# Fitting a minibinder to an archaeal Gins51 domain protein

How does a binder reach hydrophobic side chains that lie among lysines, arginines and glutamates? It has to cover the greasy surface while leaving nearby charges with water or a partner. That is the problem posed by this mostly helical site on a Gins51 C-terminal domain-containing protein from Archaea.

Target sequence: MYEKLLKMLSDERDSETLLKLEKNFTSKVGEHLARLDKKIKRMAEDDVRRILLEKEREIITLAYEQLMKLRILKITIYAITGRENLLEEEHLTDEEKKFLIHLKKFIGQIRKNVLKREIDIEKELIVVRILKDIPEEIVGIDLKTYGPYKKEDVAAIPYMYAKILIDKGYAEPIEVDE

Starting binder, 71 residues: MTEEERKEALEDYLEFIESFIESPEFKEQNEETKEKIREFAEEVRENPDDQIEELEDIVEDKAEFLKALNQ

In silico complex, binder last:
């Protein structure tokens, strides 16, 4: 038993992938620990078998916790690196599947927030001074019409259009705070 | 549960007891406790068929757990 537990830990630590556990492994460990607790409670405090069962409970508990921590680390790395589809469903416990679902939602929300910020920046209006007459109108991404503009006009225009005009020498940015 | 599974579980339990006897934690036990544990280990080693029956509850639970450890 002790050697088998150490081998399971070593195998899981040395593998880059998530190893397959026996069916219902988590519940079987929990049931065994509960049966150990029951037997320990029935034994006199001076019964040497109680000492041995208490040590067995300690070893199993520690080995189980370390095994689950290693597996959680692997699942997290796969999810963060976008490789969770390489995890075989049969190798995940029910609790690990639930963990992965919640972790993927969290990662997705972070990505969504970053994309929203980028879109907001592109829609921002930039205040510019027109350096050359711009006789034509354009339709921005917001479907609003911008222009026509005369030399020396001050206009608030979308960032992307402003960048084009500045690059071509038709406008220059104005610092609003000053 | 098969008789072979019970014998395997008892052998595993004996290996655990012998490993504990060699541990630092065993050295910290009082001498009466140490002697009782050594006597228990010897009894399991010398009388396995009797000990399978005497320790039936422990042996059955270990056999079931050993199945959970095997792939």
């Amino acid at each position: 038993m002790y050697e088998k537990l150490l081998k399971m830990l070593s195998d899981e630590r040395d593998s880059e992938t998530l190893l397959k556990l026996e069916k219902n492994f988590t519940s079987k460990v929990g049931e065994h620990l509960a049966r150990l607790d029951k037997k320990i409670k029935r034994m006199a405090e001076d019964d040497v078998r109680r000492i041995l069962l208490e040590k067995e409970r300690e070893i199993i508990t520690l080995a189980y916790e370390q095994l689950m921590k290693l597996r959680i680390l692997k699942i997290t790395i796969y999810a963060i690196t976008g490789r969770e589809n390489l995890l075989e469903e049969e190798h995940l416990t029910d609790e690990e599947k639930k963990f992965l679902i919640h972790l993927k939602k969290f990662i997705g929300q972070i990505r969504k927030n970053v994309l929203k910020r980028e879109i907001d920046i592109e829609k921002e209006l930039i205040v510019v001074r027109i350096l050359k007459d711009i006789p034509e109108e354009i339709v921005g991404i917001d479907l609003k019409t911008y222009g026509p503009y005369k030399k020396e006009d001050v206009a608030a225009i979308p960032y992307m259009y402003a960048k084009i005009l500045i690059d071509k020498g038709y406008a220059e940015p104005i610092e609003v705070d000053e | 549960m098969t008789e072979e599974e019970r014998k395997e579980a008892l052998e595993d339990y004996l290996e655990f007891i012998e490993s504990f006897i060699e541990s630092p934690e065993f050295k910290e036990q009082n001498e009466e406790t140490k002697e009782k544990i050594r006597e228990f280990a010897e009894e399991v080693r010398e009388n396995p068929d009797d000990q399978i029956e005497e320790l039936e509850d422990i042996v059955e639970d270990k056999a079931e757990f050993l199945k959970a450890l095997n792939q």

Every structure and outcome here comes from computing and comparing predicted interfaces, with nothing measured. Each design makes changes to the incumbent, the best binder so far.

## Along the target's helices

The first design is F16M/E64F. Binder Phe16, in helix 1, lies against target Leu52, Lys55 and Glu56, while binder Glu64, in helix 4, grazes target Arg35. The ranking hardly moves, so the starting binder stays. Methionine trades target Leu52 for Ile59 and the new phenylalanine rests on target Arg35, perhaps an even exchange.

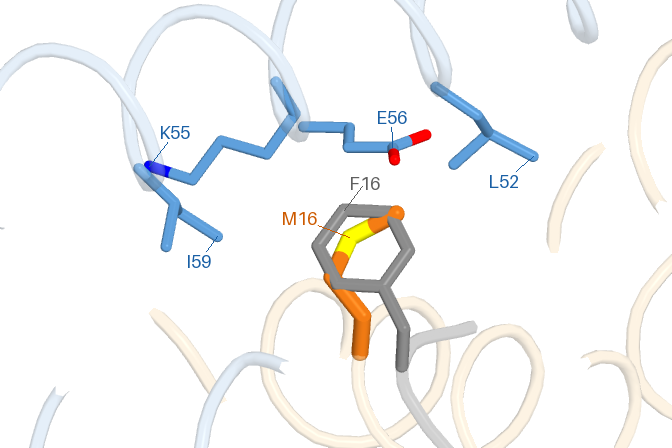
F16M, with the old side chain in gray, the new in orange, and target Leu52, Lys55, Glu56 and Ile59 in blue. Throughout, dashed lines are the polar contacts of just the one model drawn; the text goes by what most predictions agree on, which may be fewer bonds.

K36R/A68V alters a helix 3 lysine that meets target Val48 and a helix 4 alanine against target Lys28. It comes out ahead in the prediction and becomes the incumbent. Arginine adds a hydrogen bond to the backbone of target Asp46, valine reaches target Phe25, and binder Gln71 settles against target Glu22. Either the hydrogen bond or the extra nonpolar burial could be responsible.

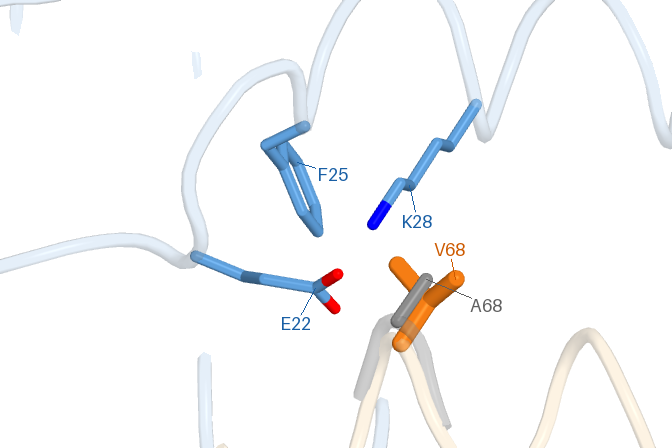
A68V beside target Glu22, Phe25 and Lys28.

I37F/K62N replaces a helix 3 isoleucine on target Val48 and a helix 4 lysine salt-bridged to target Glu56. It ranks far lower. The binder can no longer be placed reliably, so its contacts are unknown; crowding by the ring and loss of the charge pair are both plausible causes.

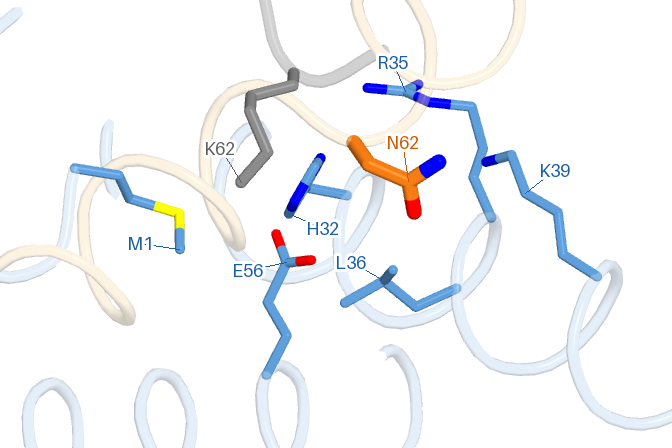
K62N laid onto the earlier pose, near target Met1, His32, Arg35 and Glu56.

E11D/E56L changes binder glutamates in helices 1 and 4, neither in steady contact with the target. The prediction is level and the incumbent stays. The replacements find no partner either, though binder Asn70 slips off target Lys4.

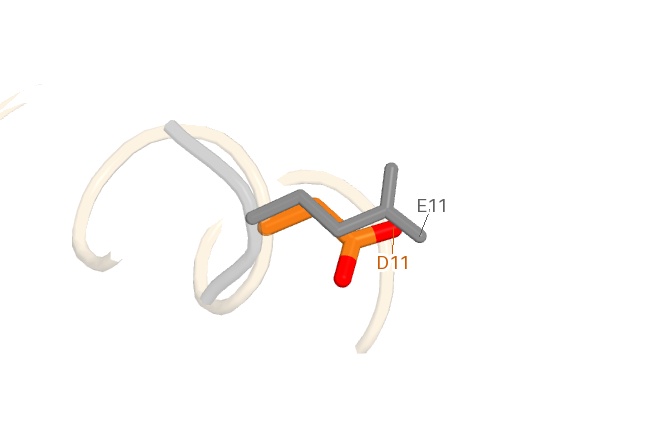
E11D, with no target residue close enough to draw.

## Around the target's N-terminus

In D12H/D61E, the helix 1 aspartate hydrogen-bonds to the backbone of target Met1, and the helix 4 aspartate touches target Arg35 and pairs with Lys39. The modelled interface deteriorates. Histidine keeps the backbone bond, while glutamate moves its salt bridge to target Arg35 and bonds to His32. Binder Ile58 leaves target Lys39, but other contacts form, so the cause is unclear.

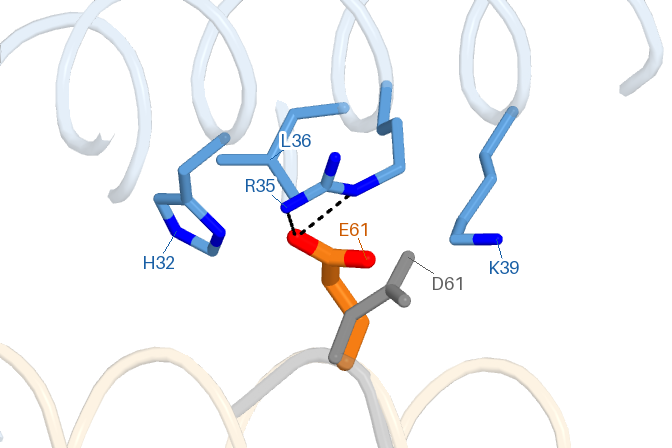
D61E among target His32, Arg35, Leu36 and Lys39.

F20Y/K62R changes a helix 1 ring lying on target Ile51, Leu52 and Lys55, along with the lysine paired with target Glu56. The combination is computed to be favorable and is carried forward. Tyrosine keeps the same neighbors, while arginine holds the salt bridge and also reaches target Met1. That reach may help, as may binder Glu15 no longer sitting near the like charge of target Glu3.

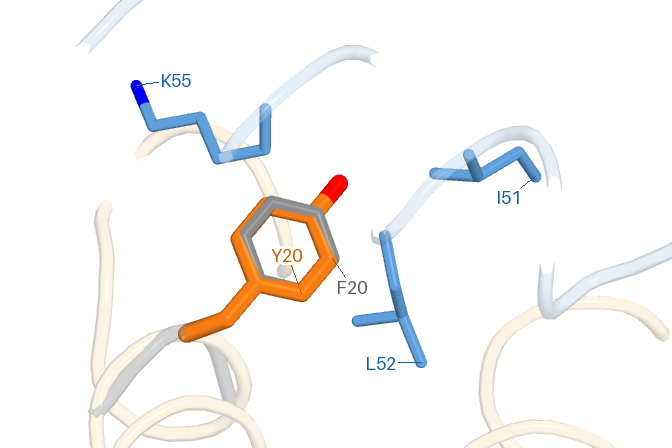
F20Y against target Ile51, Leu52 and Lys55.

F16S/L69R replaces the ring on target Leu52, Lys55 and Glu56, and a helix 4 leucine nestled among target Met1, Lys4 and Leu5. It is expected to reduce affinity sharply. Both sets of contacts vanish: serine meets target Tyr2, and arginine only brushes target Glu22. Binder Tyr20, Phe65 and Val68 also lose partners, suggesting a widespread loosening of hydrophobic packing.

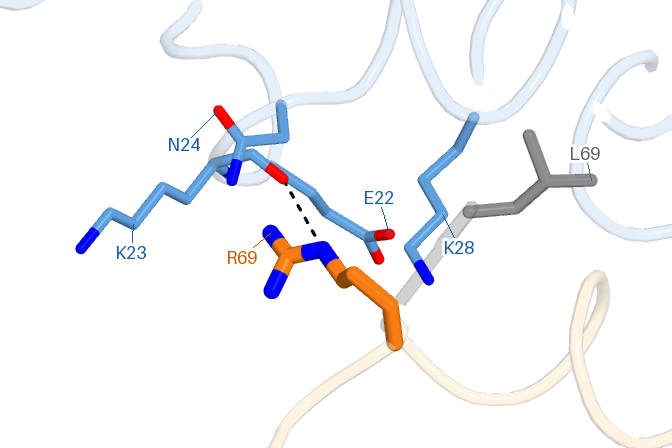
L69R near target Glu22, Lys23, Asn24 and Lys28, with the old binder laid onto the new pose.

## The target helix from Val48 to Glu58

S19A/Q29K involves a helix 1 serine with no lasting target contact and a loop glutamine that skims target Ile51. The ranking is essentially unchanged, and neither change is kept. Both replacements remain just as peripheral, which probably explains it.

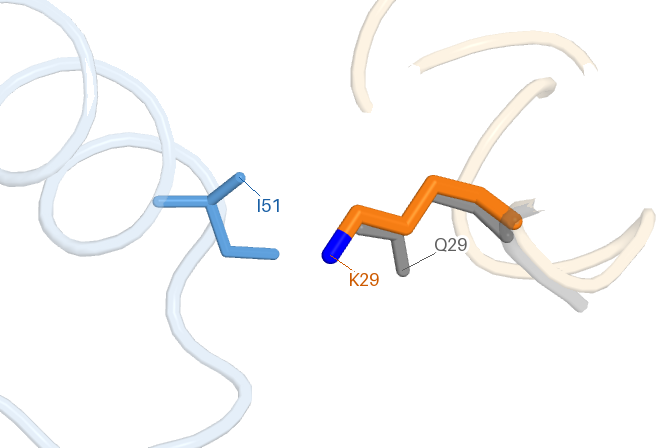
Q29K near target Ile51.

N30S/F40Y alters a loop asparagine away from the interface and a helix 3 ring on target Arg49 and Leu52. It ties with the incumbent, which stays. Tyrosine keeps those contacts and adds target Val48, so the hydroxyl seems tolerated without clear benefit.

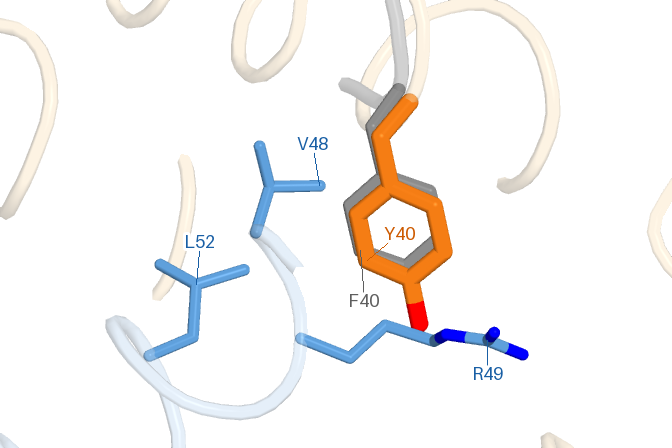
F40Y with target Val48, Arg49 and Leu52.

Y20F/Q71R removes the hydroxyl from the ring on target Ile51, Leu52 and Lys55, and replaces the terminal glutamine, loosely beside target Lys20, Leu21 and Glu22. The pair is computed to be neutral and is dropped. The ring sits as before, and arginine scarcely reaches target Lys20.

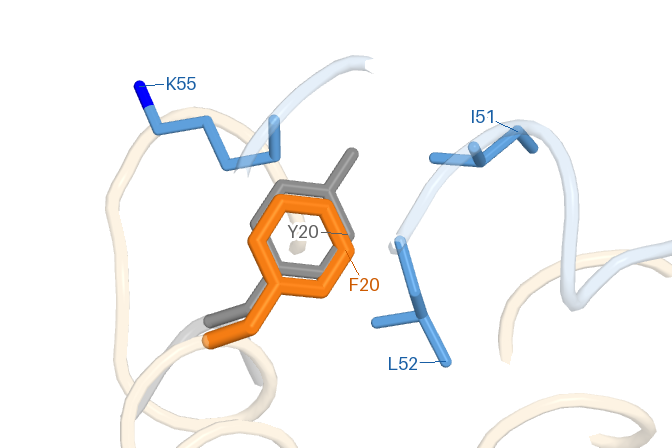
Y20F against target Ile51, Leu52 and Lys55.

Y20F/E25D repeats that reversion and shortens a helix 2 glutamate paired with target Lys55 and close to Glu58. The modelled interface holds steady, as does the incumbent. Aspartate keeps both the salt bridge and the like-charged neighbor, apparently preserving the electrostatic balance.

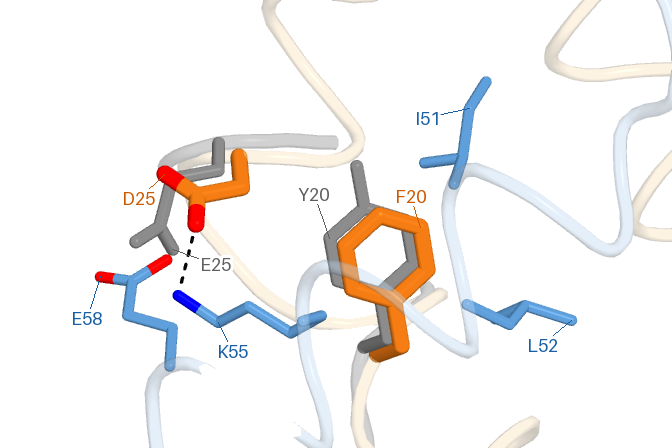
Y20F/E25D beside target Ile51, Leu52, Lys55 and Glu58.

Y20F/R62Y couples the reversion with a change to the arginine bridging target Glu56 and touching Met1. It ranks about equally and is not adopted. The new tyrosine lies against both residues, while binder Phe16 and Ser19 gain target Tyr2 and some contacts with target Met1 and Leu52 lapse. Packing may be standing in for the salt bridge.

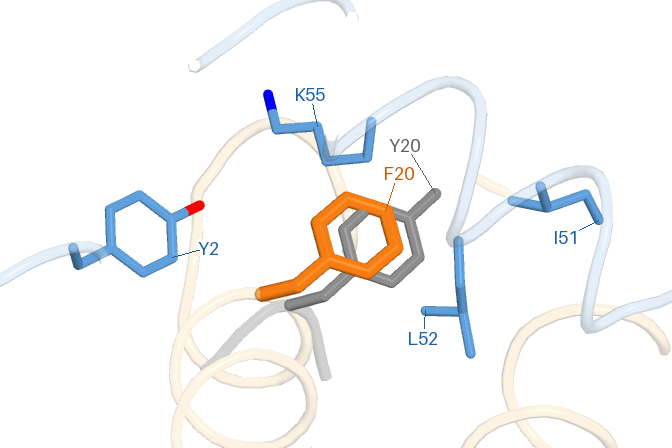
Y20F with target Tyr2, Ile51, Leu52 and Lys55.

## The face of binder helix 4

I58M/V68P changes an isoleucine on target Lys39 and Leu53 and a valine on target Phe25 and Lys28. It comes out far behind in the prediction. Methionine exchanges target Lys39 for Arg49, proline makes only glancing contact, and binder Asp57, Asp61 and Arg62 each lose an interaction. Proline cannot donate a backbone hydrogen bond and may distort the helix, though its effect is not isolated.

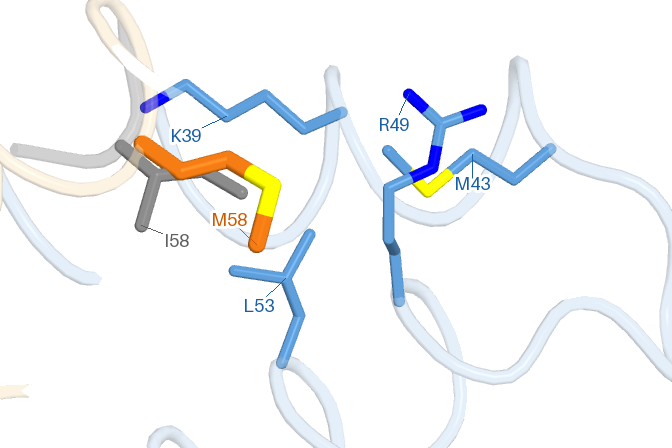
I58M among target Lys39, Met43, Arg49 and Leu53.

I17V/D57N trims a helix 1 isoleucine on target Leu52 and neutralizes an aspartate that touches target Lys39 and pairs with Arg42. Predicted affinity is little changed, and the incumbent remains. Valine still reaches its partner while asparagine largely disengages, suggesting that this salt bridge is dispensable.

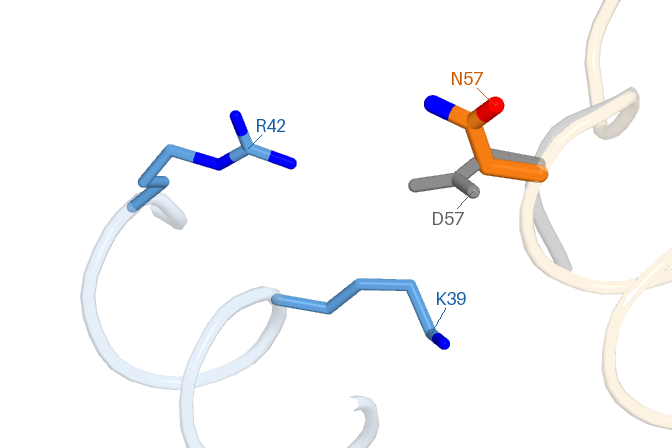
D57N near target Lys39 and Arg42.

F40R/F65L replaces the ring on target Arg49 and Leu52 and another among target Met1, Val29, His32 and Ile60. The design ranks lower. Arginine loses target Leu52 and leucine misses target Ile60, so reduced hydrophobic burial at either site could be the cause.

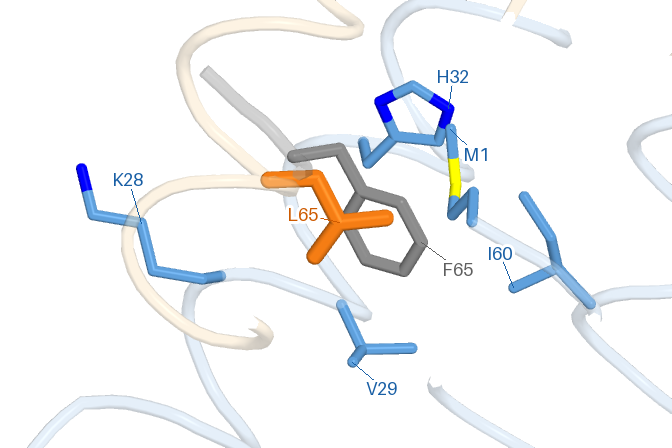
F65L with target Met1, Val29, His32 and Ile60.

F65M/N70F revisits the second ring and replaces a loop asparagine hydrogen-bonded to target Lys4. This is computed to be unfavorable. Methionine, like leucine, falls short of target Ile60, hinting that the ring fills this space better. However, the hydrogen bond also goes, with the new phenylalanine only grazing target Glu22.

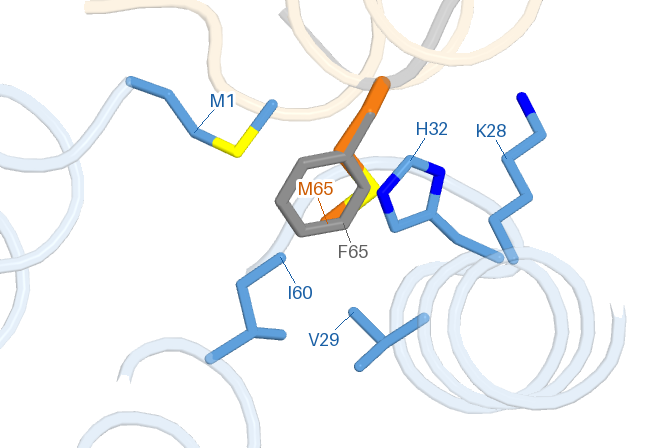
F65M with target Met1, Val29, His32 and Ile60.

L66I/L69F changes leucines that rest on target Met1 and Lys4, the second also on Leu5. The modelled interface deteriorates. Phenylalanine adds target Met8, but isoleucine nearly loses contact, and binder Tyr20 and Asn70 each give up an interaction. Branching near the backbone or the bulkier ring may spoil the fit.

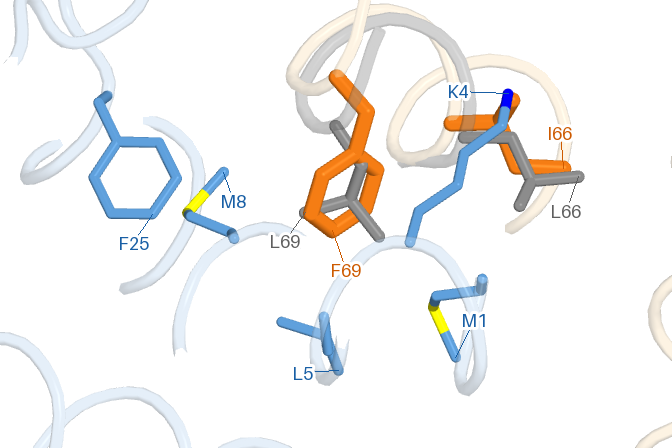
L66I/L69F beside target Met1, Lys4, Leu5, Met8 and Phe25.

## The whole interface

The best design carries K36R/A68V and F20Y/K62R. It ranks far higher than the start, and its interface is predicted with confidence.

Final binder: MTEEERKEALEDYLEFIESYIESPEFKEQNEETKERIREFAEEVRENPDDQIEELEDIVEDRAEFLKVLNQ

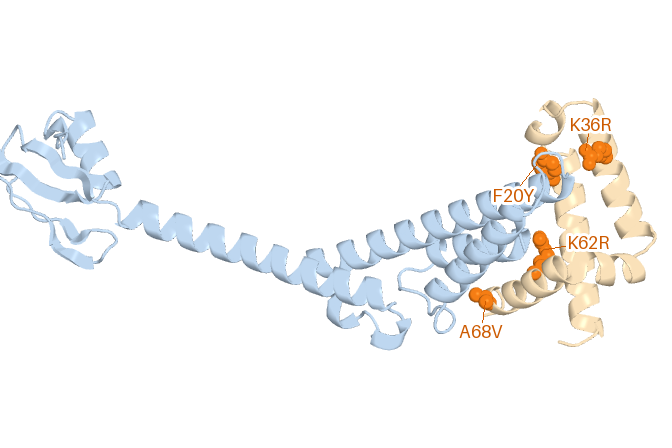
The final complex, with the target in pale blue, the binder in pale orange and side chains that differ from the start as orange spheres.

Because changes come in pairs, preferences at single positions are inferences. The predictions favor a binder that covers two hydrophobic regions. Binder Phe16, Ile17, Ile37 and rings at 20 and 40 cover the stretch around target Val48 and Leu52, with phenylalanine or tyrosine serving at either ring position. On binder helix 4, they favor Ile58, a ring at 65, leucines at 66 and 69, and a compact valine at 68.

Around that core, the predictions favor arginines at binder positions 36 and 62, although tyrosine appears acceptable at 62, and retaining the aspartates at 12 and 61. Peripheral changes offer little. The things to avoid are polar or smaller replacements for the interface rings, extra bulk at 37 or 69, a short polar residue at 62, and proline in helix 4.